Target, a bacterial CENP-V/GFA domain-containing protein: MGSARYEGSCHCGRVAYEVEVDLDKTITCNCSYCQRRGSVLAFSPAQAFTLLKGEEALTEYRFNTQKIQHLFCESCGIESFARASLPDGTPMVAINARCLSGVEPAELQPTLYDGRSR

Starting nanobody binder, numbered sequentially along its chain: QLQLVESGGGLVQAGGSLRLSCTASGFLDLVGWFRQGPGKEREFVASIFTNYRVTNYADSVKGRFTISRDNAKNTLYLQMNSLKSEDTAVYYCAALDLSRAGFDFDFDPNYYWGKGTRVTVSS

Computed backbone of the complex, before any changes:
């Protein structure tokens, strides 16, 4: 399937974006935060991501190593994406594939990432 | 298991050029070059996201080195121009599988590494 362009949003629509991402390469994470959230994650460089609106509606959450900037809509509580960086400084986004238009989550085939042991 | 084989290293005069190659038995989304100079820690040189054609360079090589990839040949290149004595190092090809790494983008434990190819820049 390779990478393709998608539109994504939180539930209330205040946060919206476009992103190029490969949905054949998705994960779920079993850490305490992801267990509660249930996200199906895919990663791309920040250069493939464009926030269309809602910067002012984003609220940040960090925990553990503090390296992941979790961002959720202050109105509806949905984290439709997060920001991170590679060790070389390259900015990355982690996309919640459940928030992409036209994507059926039950058809995704994520692999389990063991975040609990990290 | 992914295997990476570098070639193209050698002795070159300062100001000269070399092109390194890395052939892989399979490719991952993020591939790149690292180097280790005498008595130094391994450091990042350049990387490319093959599906997104996004490149990144260490500040010390920007404008002098160019990373590129030939997907049909499963080969990664590093064109090194305007070489300096401080570029003397063993250059390693590396690859990272983002779906396996999750959020854990740290060096070494999540990367596949080649054996390296030596570049010596004489003054």
């Amino acid at each position: 399937m390779g990478s393709a362009r998608y539109e994504g949003s939180c539930h209330c629509g205040r946060v919206a974006y476009e992103v190029e991402v490969d949905l054949d390469k998705t994960i779920t994470c079993n850490c305490s935060y992801c267990q509660r959230r249930g996200s199906v994650l895919a990663f791309s460089p920040a250069q493939a991501f464009t926030l269309l609106k809602g910067e002012e509606a984003l609220t940040e959450y960090r925990f553990n190593t503090q390296k992941i900037q979790h961002l959720f809509c202050e109105s509806c509580g949905i984290e439709s994406f997060a920001r991170a960086s590679l060790p070389d400084g390259t900015p990355m986004v982690a996309i919640n594939a459940r928030c992409l238009s036209g994507v059926e989550p039950a058809e995704l085939q994520p692999t389990l990432y063991d975040g609990r042991s990290r | 298991q992914l295997q990476l084989v570098e070639s193209g290293g050698g002795l070159v005069q300062a100001g000269g050029s070399l092109r390194l190659s890395c052939t892989a038995s399979g490719f991952l989304d993020l591939v790149g070059w690292f180097r280790q100079g005498p008595g130094k820690e391994r450091e990042f040189v350049a990387s490319i996201f093959t599906n997104y054609r996004v490149t990144n360079y260490a500040d010390s090589v920007k404008g002098r080195f160019t990373i590129s990839r030939d997907n049909a040949k499963n080969t990664l290149y590093l064109q090194m121009n305007s070489l300096k004595s401080e570029d003397t190092a063993v250059y390693y090809c590396a690859a990272l599988d983002l779906s396996r790494a999750g959020f854990d983008f740290d060096f070494d434990p999540n990367y596949y590494w080649g054996k390296g190819t030596r570049v010596t820049v004489s003054s």

All structures and binding outcomes here are predictions, with no measurements behind them.

## Variant 1

When the starting binder, the initial reference, takes proline in place of Asp29, alanine in place of Val54, phenylalanine in place of Leu98 and proline in place of Phe103, binding should weaken sharply. No reliable complex emerges. Losing Phe103's packing against target Leu41 and Phe43, or Asp29's salt bridge to target Lys25, could contribute, as could proline's backbone constraints.

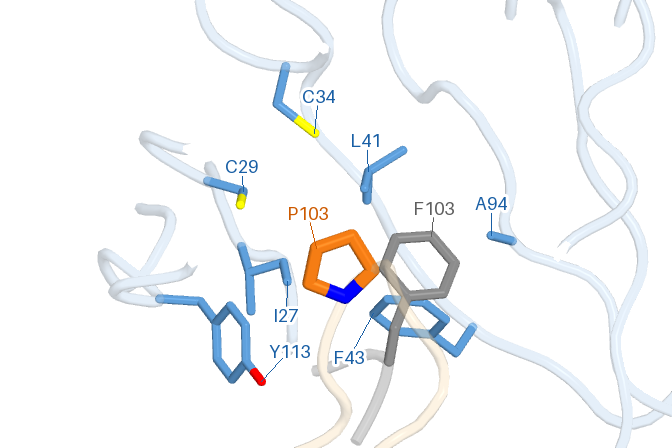
Proline (orange) in place of Phe103 (gray), near target Leu41, Phe43 and Ala94 (blue). The close-ups each come from a single predicted structure, whose polar contacts are dashed; the text goes by what most predictions agree on, which may be fewer bonds.

## Variant 2

The complex bearing isoleucine in place of Leu98 and glycine in place of Asp106 is likely about as tight as the reference, which stays. Leu98 only grazes the target, whereas Ile98 rests against its Phe43 and Leu86. Binder Phe103 loses target Ala94, however, perhaps offsetting the added packing.

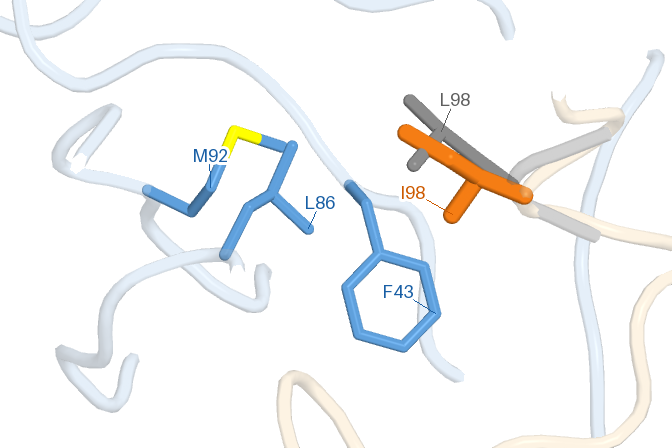
Isoleucine in place of Leu98, near target Phe43, Leu86 and Met92.

## Variant 3

With tyrosine in place of Asp29 and threonine in place of Tyr52, predicted affinity turns out lower, and the reference stands. The binder cannot be placed with confidence. Tyrosine lacks the charge to pair with target Lys25, and threonine is probably too short to span target Ser3, Glu20 and Pro45 as Tyr52 does.

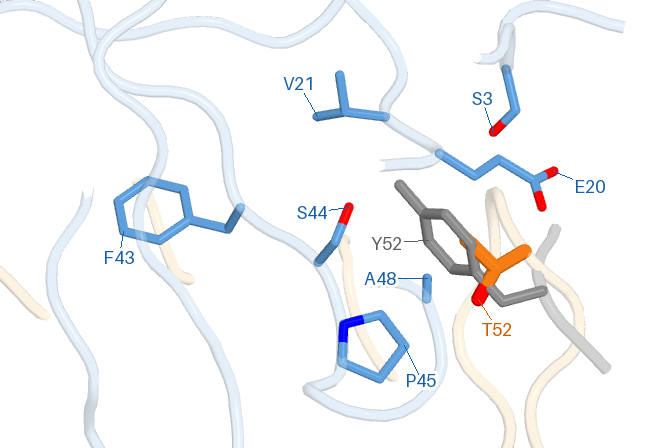
Threonine in place of Tyr52, near target Ser3, Glu20 and Pro45.

## Variant 4

When the binder takes serine in place of Asn51 and tyrosine in place of Phe103, binding should persist roughly unchanged. Tyr103 keeps the old ring's contacts, adds target Cys34 and hydrogen-bonds to target Arg37, while binder Phe49 loses target Leu86. The hydroxyl seems tolerated without clear benefit, and neither change is kept.

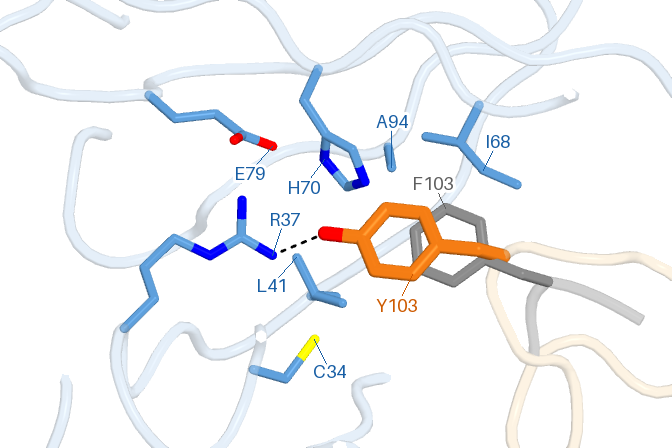
Tyrosine in place of Phe103, near target Cys34, Arg37 and Leu41.

## Variant 5

The complex with tyrosine in place of Asp104 and glutamate in place of Phe107 is likely tighter, and this variant becomes the reference. Position 104 trades a salt bridge to target Arg118 for packing against target Phe43, Ile68, Ala84 and Ala94. Position 107 largely releases target Pro87. The binder shifts, bringing its Ala101 against target Phe43 and Tyr113. Covering nonpolar surface plausibly helps, though neither change is tested alone.

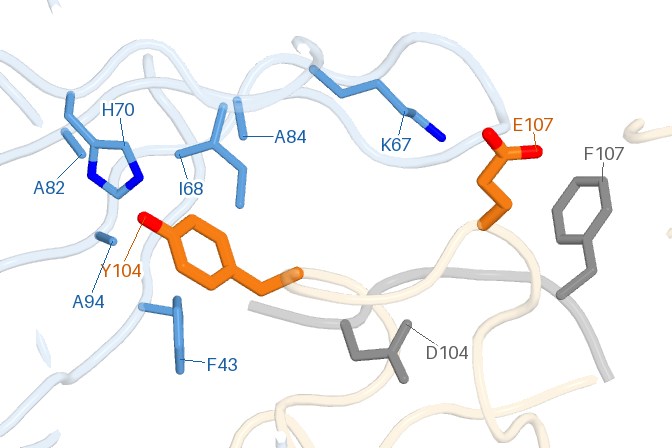
Tyrosine in place of Asp104 and glutamate in place of Phe107, near target Phe43, Lys67 and Ile68, with the old binder overlaid on the new pose.

## Variant 6

Following glycine in place of Tyr52, arginine in place of Ser99, asparagine in place of Asp106 and aspartate in place of Glu107, computed affinity comes out lower. Gly52 retains none of the tyrosine's contacts, and position 106 loses its salt bridge to target Arg118. In the shifted pose Asp107 pairs with target Lys67, apparently too little compensation. The reference holds.

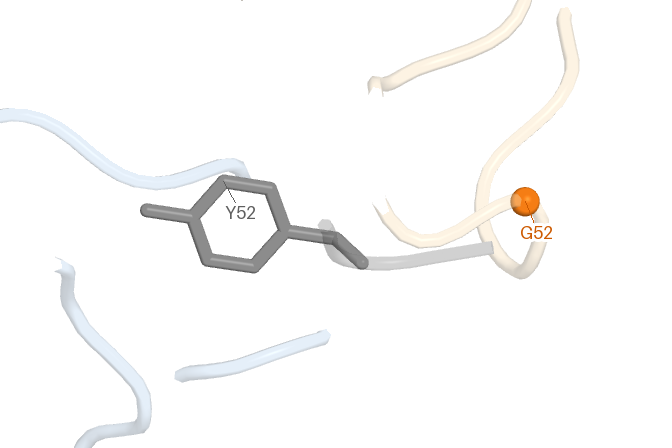
Glycine in place of Tyr52, with the old binder overlaid on the new pose and no target residue close enough to draw.

## Variant 7

With alanine in place of Asp29, glutamine in place of Asn51, arginine in place of Tyr52 and glutamate in place of Asp97, binding should weaken greatly, leaving the reference in place. No dependable pose is found. Binder positions 51 and 97 make little contact beforehand, so suspicion falls on losing the Tyr52 ring and the salt bridge to target Lys25.

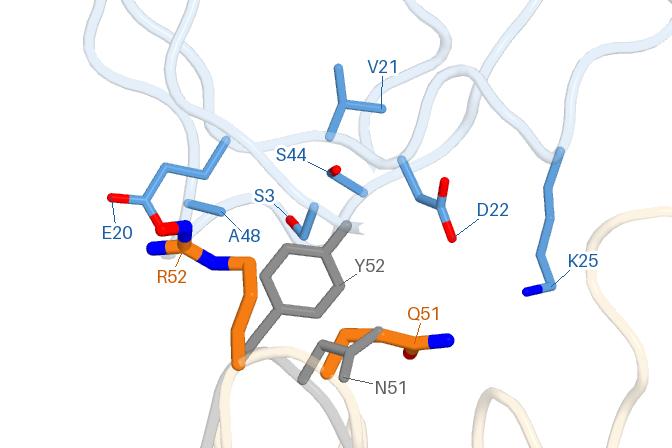
Arginine in place of Tyr52 and glutamine in place of Asn51, near target Glu20, Asp22 and Lys25.

## Variant 8

The complex carrying valine in place of Phe27, tyrosine in place of Ser47, asparagine in place of Val54 and proline in place of Phe105 is likely far looser, and the variant is dropped. Its geometry is uncertain. In the reference, Phe105 lies against target Ile27, Cys29, Cys34 and Tyr113, and Val54 against target Pro45 and Gln47, so lost packing is one possible cause.

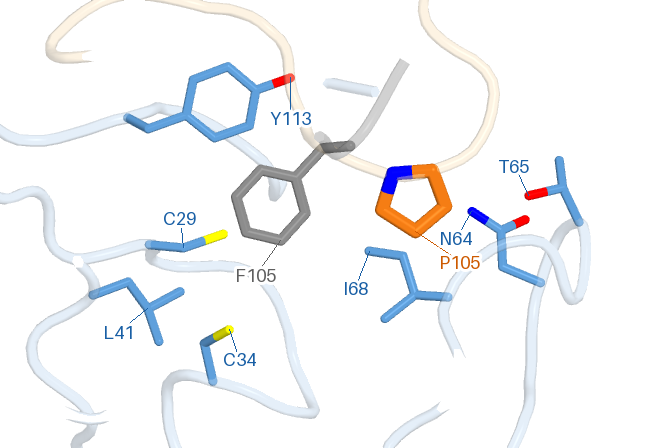
Proline in place of Phe105, near target Cys29, Cys34 and Tyr113.

## Variant 9

With glutamate in place of both Asp29 and Ser99, modelled affinity turns out lower, and the reference stays. Glu29 preserves the salt bridge to target Lys25 and remains near the like-charged target Asp22. Glu99 adds contact with target Ile27, but the pose shifts and binder Ala101 and Phe103 lose packing, which may outweigh the contacts gained.

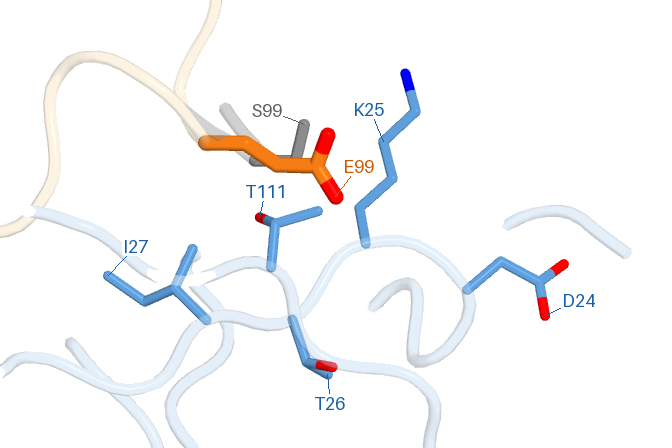
Glutamate in place of Ser99, near target Asp24, Lys25 and Ile27.

## Variant 10

When the binder takes lysine in place of Ser47 and leucine in place of Gly102, its hold should weaken, so neither change is kept. Both sites gain contacts: Lys47 pairs with target Asp88, and Leu102 meets target Ile27, Phe43 and Tyr113. Yet binder Phe44, Asn56 and Ala101 lose target Asp88, Thr90 and Tyr113, respectively, suggesting that the larger side chains displace their neighbours.

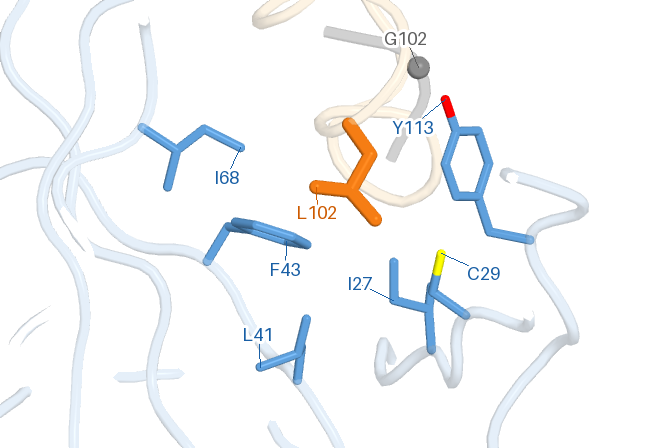
Leucine in place of Gly102, near target Ile27, Phe43 and Tyr113.

## Variant 11

The complex bearing tryptophan in place of Phe49, serine in place of Asn51, phenylalanine in place of Leu98 and aspartate in place of Phe105 is likely tighter, making this the reference. As the pose shifts, the broader Trp49 ring keeps target Pro45 and Met92, leaves Thr90 and adds Phe43, Ser44 and Leu86. Ser51 hydrogen-bonds to target Asp22 and Lys25, and Phe98 meets target Phe43 and Leu86. Together these gains may outweigh the packing surrendered at position 105.

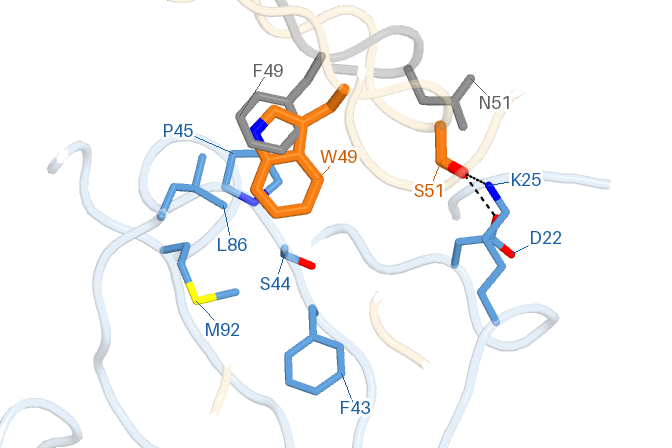
Tryptophan in place of Phe49 and serine in place of Asn51, near target Asp22, Phe43 and Leu86.

## Variant 12

Following valine in place of Leu30 and methionine in place of Phe98, predicted affinity turns out higher, and both changes carry forward. Their target partners stay the same: Leu86 for both, plus Phe43 for position 98. Binder Asn56 gains hydrogen bonds to target Thr90 and the Asp88 backbone, while binder Ser51 loses its own. A smaller valine and a flexible methionine may let the surfaces settle together.

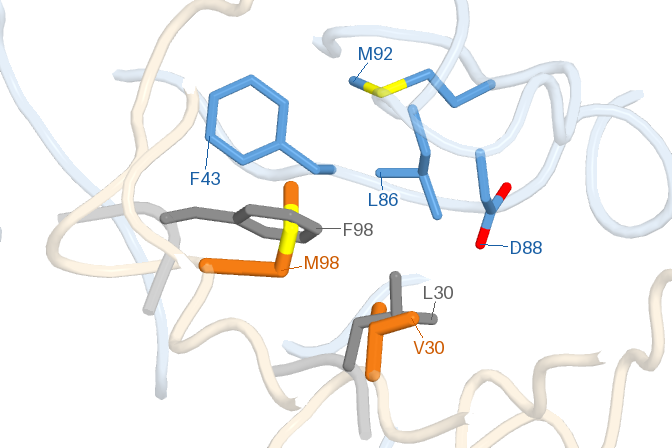
Methionine in place of Phe98 and valine in place of Leu30, near target Phe43 and Leu86.

## Variant 13

With threonine in place of Val54 and tyrosine in place of Asn110, binding should weaken markedly, and the reference stands. Thr54 retains valine's packing and adds a hydrogen bond to target Gln47, while Tyr110 makes no lasting contact. Binder Leu96 and Asp105 lose target Pro87 and Ile68, respectively, but the contacts hardly explain so large a decline.

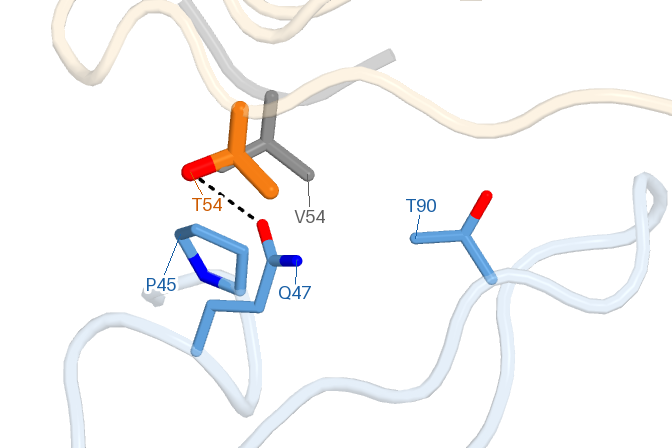
Threonine in place of Val54, near target Pro45, Gln47 and Thr90.

## Variant 14

The complex with lysine in place of Ser47, tryptophan in place of Leu96 and arginine in place of both Tyr52 and Tyr104 is likely much looser, and the variant is discarded. No trustworthy arrangement emerges. In the reference, Tyr52 combines packing with hydrogen bonds, and Tyr104 covers target Leu86 and Met92. Charged, flexible arginines probably replace these rings poorly, though the other changes may contribute.

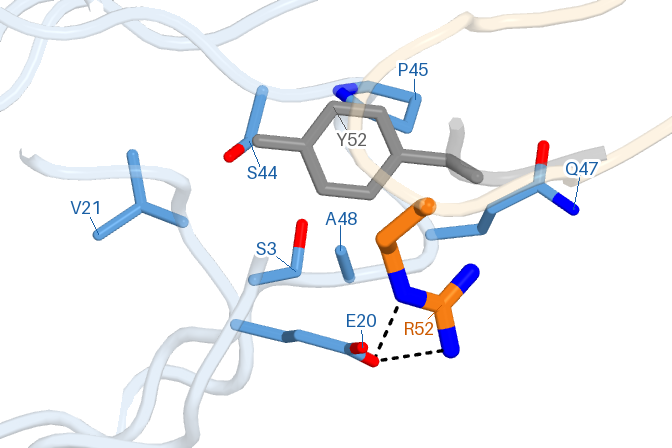
Arginine in place of Tyr52, near target Glu20, Ser44 and Pro45.

## Variant 15

With phenylalanine in place of both Tyr104 and Tyr111, computed affinity comes out lower. Position 111 keeps target Pro87, but position 104 leaves target Leu86 and Met92 for Cys29, Cys34, Leu41 and Tyr113, a patch binder Phe103 already covers. Binder Asp105 also loses packing. One or both hydroxyls may help orient the loop.

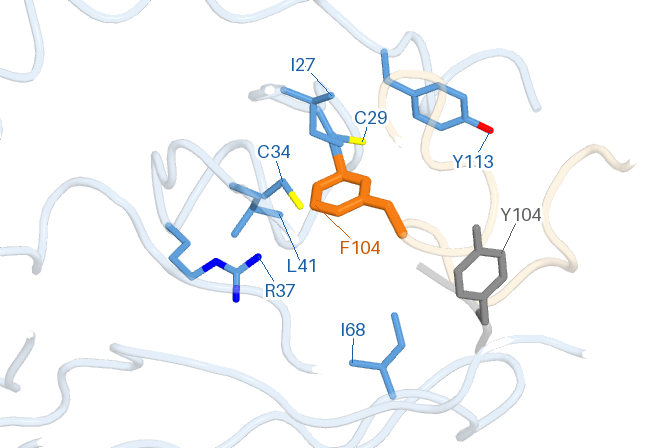
Phenylalanine in place of Tyr104, near target Cys29, Leu41 and Tyr113, with the old binder overlaid on the new pose.

## What the predictions favor

Variant 12 is the best design, carrying the changes from variants 5, 11 and 12. It is predicted to bind far better than the start, with moderate confidence in its interface.

Final sequence: QLQLVESGGGLVQAGGSLRLSCTASGFLDVVGWFRQGPGKEREFVASIWTSYRVTNYADSVKGRFTISRDNAKNTLYLQMNSLKSEDTAVYYCAALDMSRAGFYDDEDPNYYWGKGTRVTVSS

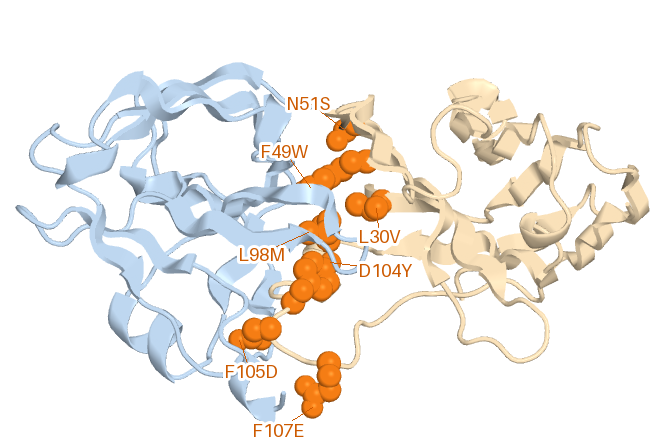
The final complex, with the target pale blue, the binder pale orange and side chains that differ from the start as orange spheres.

The predictions favor nonpolar coverage of target Phe43, Pro45, Leu86 and Met92, supplied by the binder's aromatic Trp49 and Tyr104, flexible Met98, and compact Val30 and Val54. They also favor an aromatic ring at binder position 103, against target Cys34, Leu41 and Ile68. Binder Tyr52 packs around target Glu20 and Pro45 while hydrogen-bonding to the target backbone; every variant replacing it fares worse, though always alongside other changes.

Polar contacts complete the modelled interface: binder Asp29 and Asp106 pair with target Lys25 and Arg118, and binder Ser47 and Asn56 hydrogen-bond around target Asp88 and Thr90. With the caution that changes come in groups, the predictions argue against proline at binder positions 103 or 105, bulky residues at 47, and removing both hydroxyls at 104 and 111. An added hydrogen bond or salt bridge is no assurance of tighter predicted binding, especially when existing packing is lost.